# A nanobody against a YbaK domain, change by change

The starting design was a nanobody of 121 residues, sitting with all three CDR loops against a YbaK/aminoacyl-tRNA synthetase-associated domain-containing protein from Chromobacterium.

The target: MDPAQGAPTFVIDADGKLYALILSAARGHIDFEKLAQVLGVDSANLASRQKAESATGIAIGAMPLIGLDMPYILDAALLRQEHVYGGTGCFNTTAKVSPAELIDANQIKLFYE

The starting nanobody: EVQLVESGGGLVQAGGSLRLSCAASGRTDSIVLMGWFRQAPGKERTFVARIIWSGGSTDYADSVKGRFTISRDNAKNTVYLQMNSLKPEDTAIYYCAAHSLGSGGDLYKYWGQGTQVTVSS

Computed backbone of the complex, before any changes:
């Protein structure tokens, strides 16, 4: 699979509020200072495993592209892709979705640049 | 439902500049992103530029980077394409396009009728 099409979902803790970040796997890392600026918060980090799993009922590594009860942030790099591949809420399965489907299903207005 | 109207097209000599405008109306509060595409005679419509409504992040086709600038005026629900250093190969019908939340379908569901840009040598 082309890394540019991979789209892992990370749970972000931004000043105590949780966000779901769909990030292009091609980036290799999250720029948390940039993310804090996008969100207008003082700090942003990965949520702890305990906090993320308690809030979602879903294991780290299986976080779904669609359906978490929190605001989603979409990596704008993914907008060039016809489809992306990411989590379903279950291990060993992968969802194939278009950027338009992600935006509509999650009501996304926030983008990571 | 979103309506898009392009303006600003015309005839210009190579090396010149034009500024295209795209005014959005209707349910504009749901717009997520807008972009410009172009279609030269006998060719497929191709991507030119897009801007994300929140935050203003931009992306450009390689063929226009450094010459074209997409921008927005949120108060007027309008997107602009500043086209500098125009070349004859930029000759095309330019279309404005948008994604609005809940519309379904492709990333760019709403389209304008297009505005002709002709660059003479």
């Amino acid at each position: 699979m082309d890394p540019a099409q991979g789209a892992p979902t990370f749970v972000i803790d931004a000043d105590g509020k949780l966000y779901a970040l769909i990030l292009s796997a091609a980036r290799g890392h999250i720029d948390f200072e940039k993310l804090a600026q996008v969100l207008g918060v003082d700090s942003a980090n990965l949520a702890s495993r305990q906090k993320a799993e308690s809030a979602t009922g879903i294991a780290i590594g299986a976080m779904p592209l669609i359906g978490l009860d929190m605001p989603y942030i979409l990596d704008a790099a993914l907008l060039r892709q016809e489809h992306v591949y990411g989590g379903t809420g279950c291990f060993n399965t992968t969802a194939k979705v278009s950027p338009a489907e992600l935006i509509d299903a999650n009501q996304i207005k926030l983008f990571y640049e | 439902e979103v309506q898009l109207v392009e303006s600003g097209g015309g005839l210009v000599q190579a090396g010149g500049s034009l500024r295209l405008s795209c005014a959005a109306s209707g349910r504009t509060d749901s717009i997520v992103l807008m972009g410009w595409f172009r279609q030269a005679p006998g060719k497929e419509r191709t991507f030119v530029a897009r801007i994300i409504w929140s935050g203003g992040s931009t992306d450009y086709a390689d063929s226009v980077k450094g010459r074209f600038t997409i921008s927005r005026d949120n108060a007027k629900n309008t997107v602009y394409l500043q086209m500098n250093s125009l070349k004859p190969e930029d000759t095309a019908i330019y279309y404005c396009a948008a994604h609005s939340l809940g519309s379904g379908g492709d990333l760019y569901k709403y389209w304008g009728q297009g505005t002709q840009v002709t660059v003479s040598s």

Numbering is sequential along each chain, with no antibody scheme applied. The nanobody's Val32, Leu33, Ile52, Leu101 and Leu107 covered a hydrophobic patch formed by target Leu79, Ala100, Ile103 and Phe111. Alongside, its Asp59 made a salt bridge with target Arg80, and CDR3 hydrogen-bonded to target Asp104. Every structure and binding outcome here is a prediction, with no experiment behind it.

## Ser57Ile

We begin in CDR2, where Ser57Ile was predicted to bind more tightly than the start. Serine had rested against target Glu113; isoleucine also reached target Ala76 and Phe111, probably burying more nonpolar surface. This variant became the best design so far.

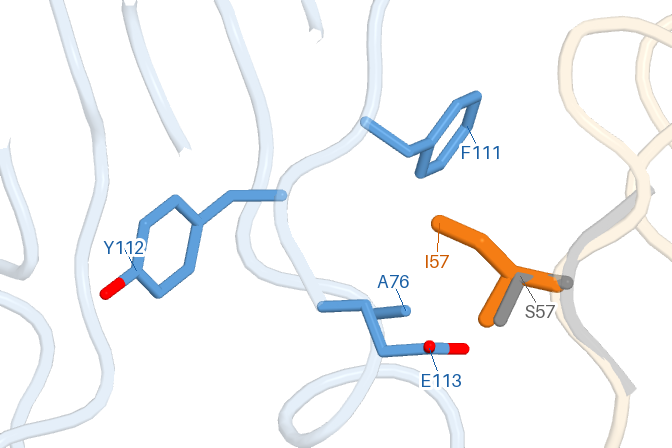
Ser57Ile, with the old side chain in gray, the new one in orange, and target Ala76, Phe111, Tyr112 and Glu113 in blue. Here and below, any dashes link polar atoms that lie close in one sampled model; the text goes by what most predictions agree on, which may be fewer bonds.

## Gly102Asn

In CDR3, Gly102Asn left the modelled interaction essentially unchanged. Asparagine kept the backbone hydrogen bond to target Asp104 and added one to target Gln107, while the backbone of binder Asp29 lost its bond to target Lys109. Gain and loss may have cancelled, and glycine stayed.

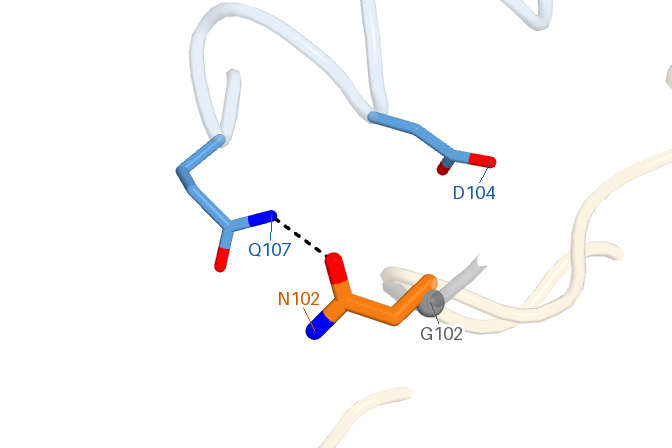
Gly102Asn beside target Asp104 and Gln107.

## Asp59Gln

With Asp59Gln in CDR2, the modelled interaction got much weaker. Neutral glutamine gave up the salt bridge to target Arg80, instead touching target Ala76 and hydrogen-bonding to its backbone. Binder Ser54 also replaced Asp29 as a hydrogen-bond partner of target Lys109. Apparently none of this made up for the charge pair.

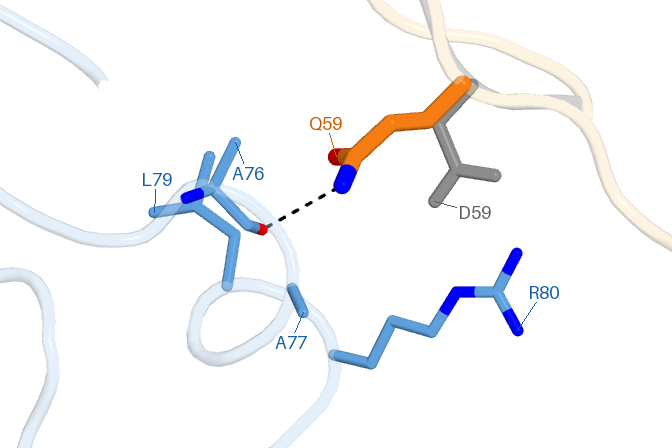
Asp59Gln with target Ala76, Ala77, Leu79 and Arg80.

## Gly102Phe

The Gly102Phe variant was predicted to bind more weakly than the best design so far. The backbone bond to target Asp104 survived and the ring lay against target Gln107, so the contacts alone did not explain the loss.

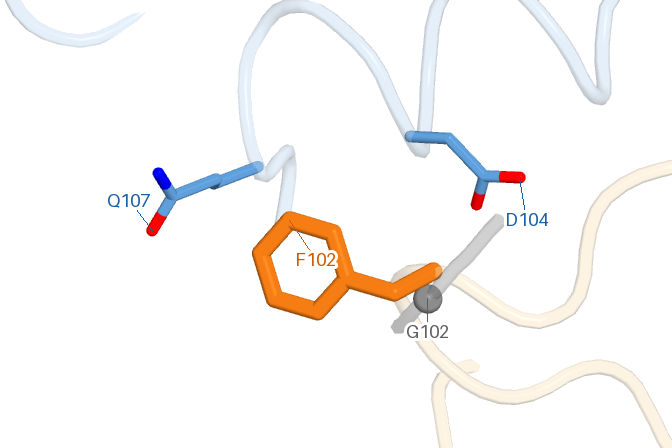
Gly102Phe near target Asp104 and Gln107.

## Gly102Arg

At the same position, Gly102Arg weakened the modelled interaction. Arginine hydrogen-bonded to target Gln107, but the backbone bond to target Asp104 disappeared, which may have contributed. Despite their opposite charges, arginine formed no salt bridge with that aspartate.

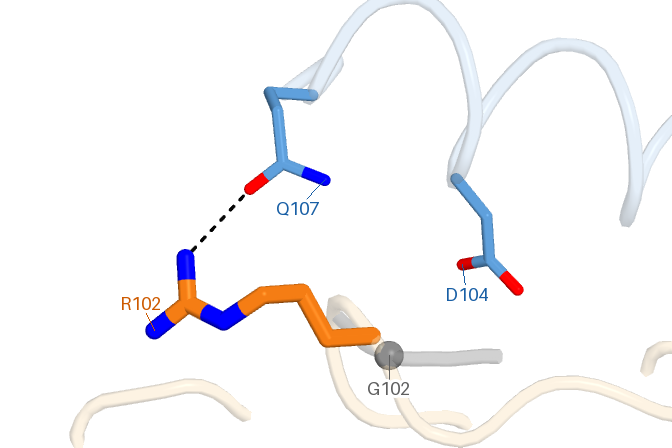
Gly102Arg with target Asp104 and Gln107.

## Leu101Met

Next door in CDR3, Leu101Met made the modelled interaction stronger. Like leucine, methionine touched target Ile103 and Gln107, but it exchanged target Lys109 for Ile108, perhaps because its flexible, unbranched chain fitted the hydrophobic surface better. Elsewhere, framework Phe47 met target Arg80, and binder Asp29 lost its bond to target Lys109. The best design so far now carried Ile57 and Met101.

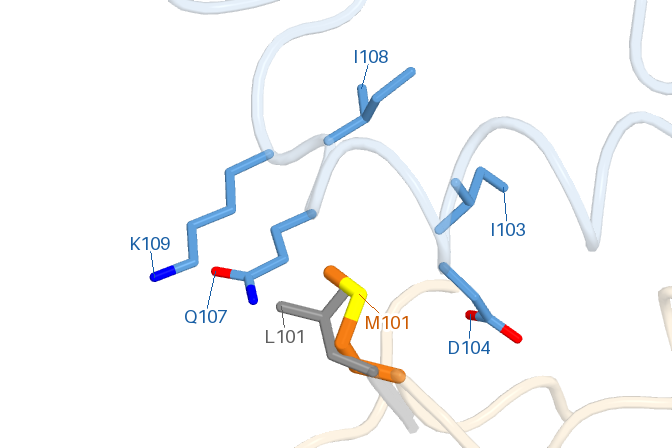
Leu101Met among target Ile103, Asp104, Gln107, Ile108 and Lys109.

## Arg50Trp

Arg50Trp, in CDR2, was predicted to bind far more weakly. In the best design so far, arginine lay against target Leu79 and hydrogen-bonded to the backbone of target Ala76. The variant could not be placed reliably, so crowding by the bulky ring is only a guess.

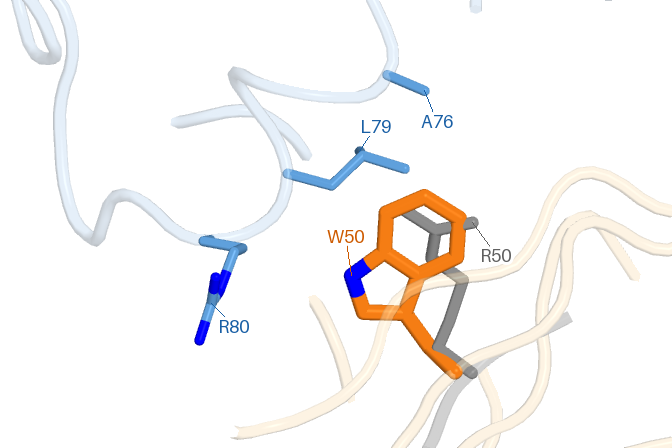
Arg50Trp with target Ala76, Leu79 and Arg80.

## Leu107Ile

The CDR3 change Leu107Ile left the modelled interaction much weaker. Leucine had nestled against target Leu79 and Ala100, whereas its isomer yielded no dependable arrangement of the complex. Isoleucine branches closer to the backbone, which suggests that shape mattered here beyond hydrophobicity.

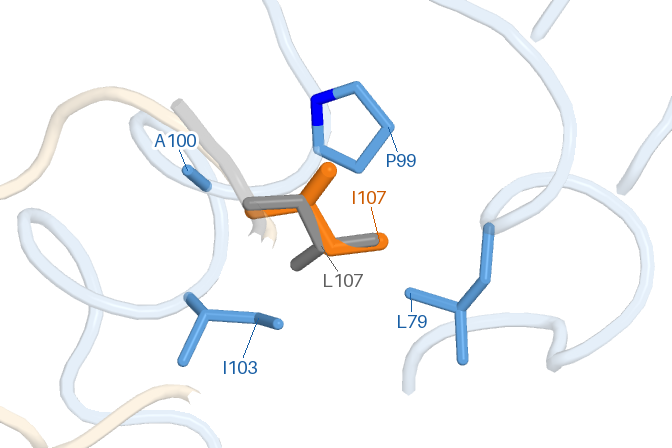
Leu107Ile laid onto the earlier design's pose, with target Leu79, Pro99, Ala100 and Ile103.

## Arg50Gly

With Arg50Gly, the nanobody was predicted to bind more weakly. Lacking a side chain, glycine held on to neither target Ala76 nor Leu79, the likely cost. Binder Ile57 picked up a contact with target Ala76, but binder Phe47 parted from target Arg80.

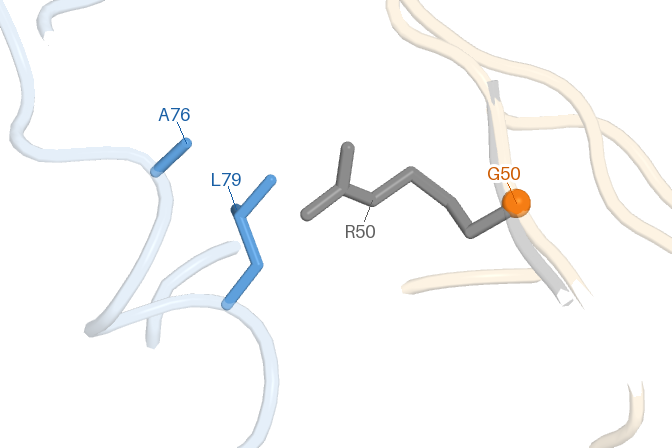
Arg50Gly beside target Ala76 and Leu79.

## Asp59Glu

Asp59Glu sharply weakened the modelled interaction. Notice that glutamate still formed the salt bridge with target Arg80. That arginine, however, lost its contact with binder Phe47 and its hydrogen bond to the backbone of binder Tyr60. The extra methylene seemingly preserved the charge pair while upsetting the geometry around it.

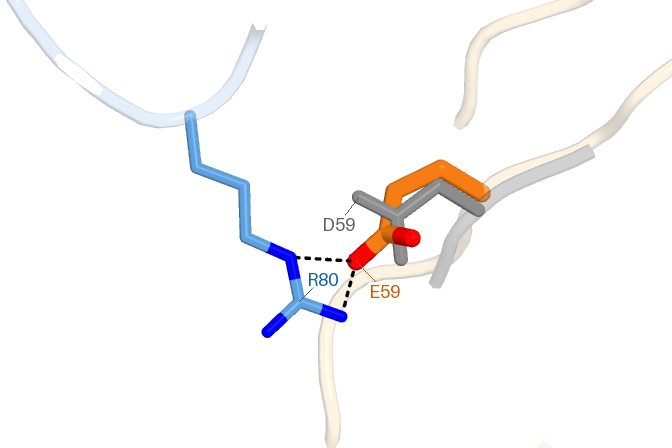
Asp59Glu and target Arg80.

## Gly102Glu

Back in CDR3, the modelled interaction got weaker with Gly102Glu. The backbone bond to target Asp104 remained, and the contacts offered no explanation. Repulsion from that aspartate is conceivable, but could not account for phenylalanine and arginine also faring worse here.

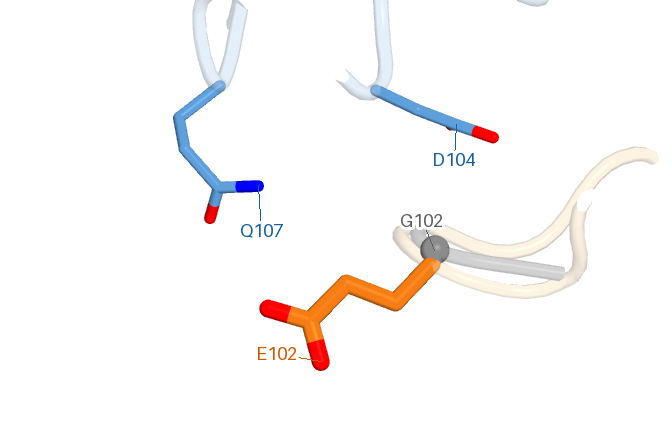
Gly102Glu alongside target Asp104 and Gln107.

## Leu33Gly

In CDR1, Leu33Gly was predicted to bind much more weakly. Leucine had pressed against target Leu79, and without it the nanobody's position became uncertain. Glycine may have left a hole in the hydrophobic interface or loosened the loop.

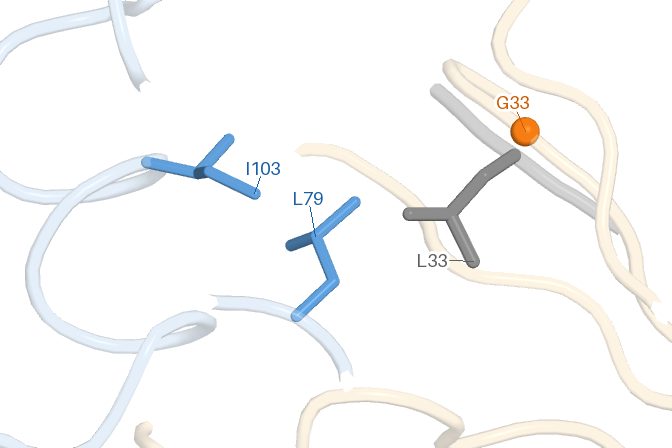
Leu33Gly with target Leu79 and Ile103.

## Leu107Val

Leu107Val made the modelled interaction far weaker. The nanobody shifted: valine left target Leu79 and Ala100 for the target stretch from Ile108 to Phe111, bonding backbone to backbone with Lys109 there, and binder Phe47 lost target Arg80. The shorter side chain probably could not fill leucine's place, and its new contacts belonged to a different pose.

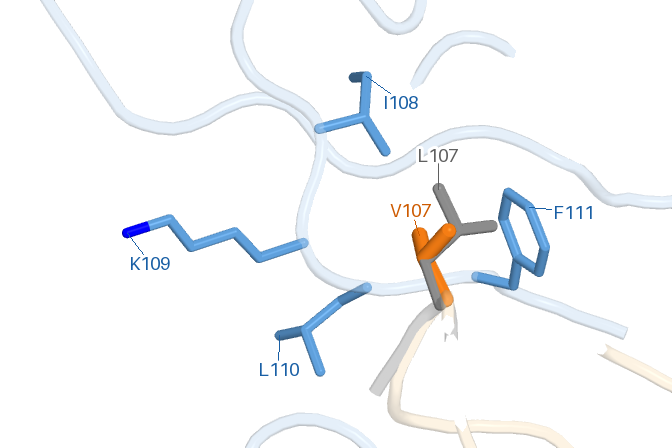
Leu107Val, with the old binder laid onto the new pose, beside target Ile108, Lys109, Leu110 and Phe111.

## Arg50Tyr

The Arg50Tyr variant was predicted to bind more weakly. Tyrosine reproduced arginine's contacts with target Ala76 and Leu79 and reached target Arg80, while binder Ile57 gained target Ala76. But binder Leu33 came away from target Leu79, so the ring may have made its contacts at a neighbor's expense.

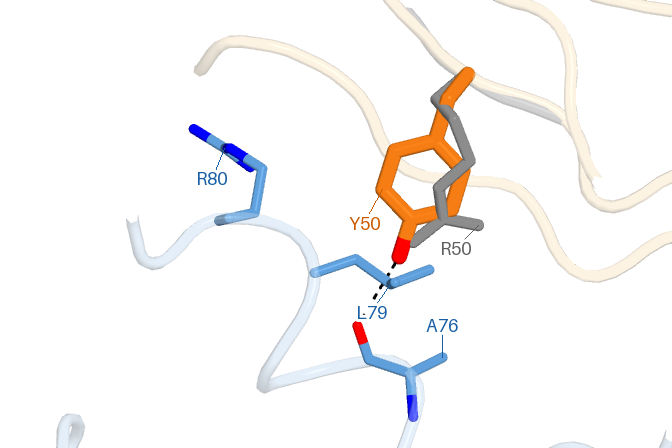
Arg50Tyr near target Ala76, Leu79 and Arg80.

## Ile57Asp

With Ile57Asp, the modelled interaction became much weaker. Isoleucine had leaned on target Phe111 and Glu113. Aspartate lost the aromatic contact and put a negative charge beside that glutamate, plausibly adding repulsion to poorer packing.

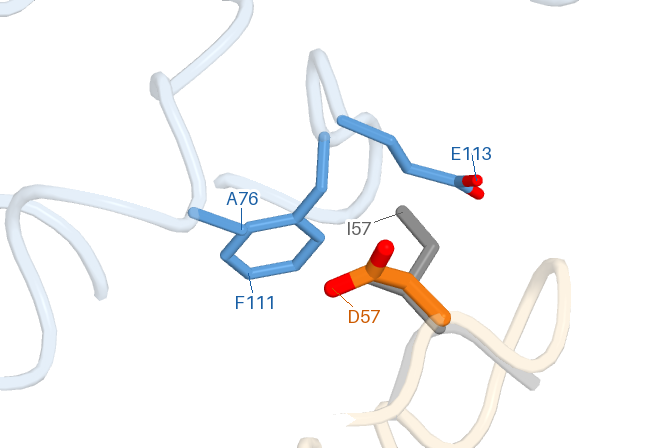
Ile57Asp with target Ala76, Phe111 and Glu113.

## Met101Thr

Met101Thr was predicted to bind far more weakly. Where methionine had fitted against target Ile103, Gln107 and Ile108, threonine only grazed target Ile103, Asp104 and Ile108. It was probably too short and polar to cover this surface.

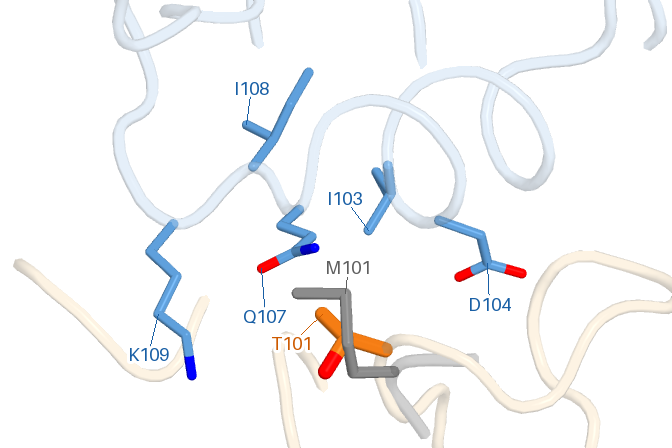
Met101Thr among target Ile103, Asp104, Gln107, Ile108 and Lys109.

## What this target wants from a binder

The best design overall combined Ser57Ile and Leu101Met. It had a confidently modelled interface and was predicted to bind far more tightly than the start.

Its sequence: EVQLVESGGGLVQAGGSLRLSCAASGRTDSIVLMGWFRQAPGKERTFVARIIWSGGITDYADSVKGRFTISRDNAKNTVYLQMNSLKPEDTAIYYCAAHSMGSGGDLYKYWGQGTQVTVSS

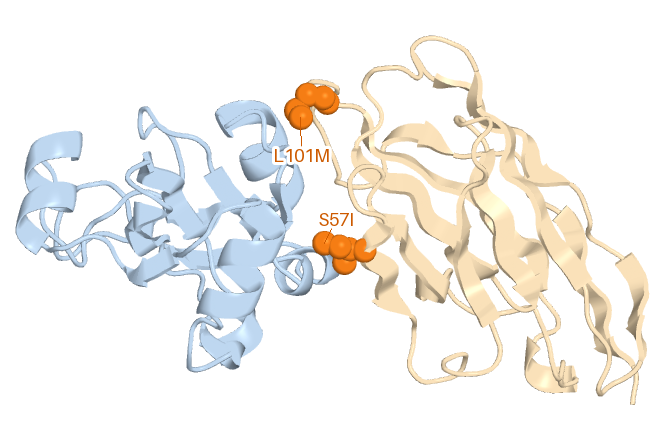
The whole final complex, with the target pale blue, the nanobody pale orange, and its changed side chains, Ile57 and Met101, as orange spheres.

So what did the predictions favor? First, hydrophobic side chains of suitable reach and shape: binder Ile57 against target Phe111, binder Met101 against target Ile103 and Ile108, and binder leucines at 33 and 107 against target Leu79. At 107, even isoleucine and valine were costly.

Second, they favored precisely placed polar groups. Binder position 59 seemed to need both the charge and the length of aspartate to engage target Arg80. Binder Arg50, spanning target Ala76 and Leu79, outperformed glycine, tyrosine and tryptophan. Binder His99, Gly102 and Gly104 hydrogen-bonded to target Asp104; of these only 102 was varied, and asparagine merely matched glycine.

The predictions argued against shrinking the hydrophobic anchors, placing an acid beside target Glu113, and putting aromatic rings at binder position 50 or bulky or charged residues at 102. They favored extending nonpolar contact while leaving the hydrogen bonds around target Arg80 and Asp104 intact.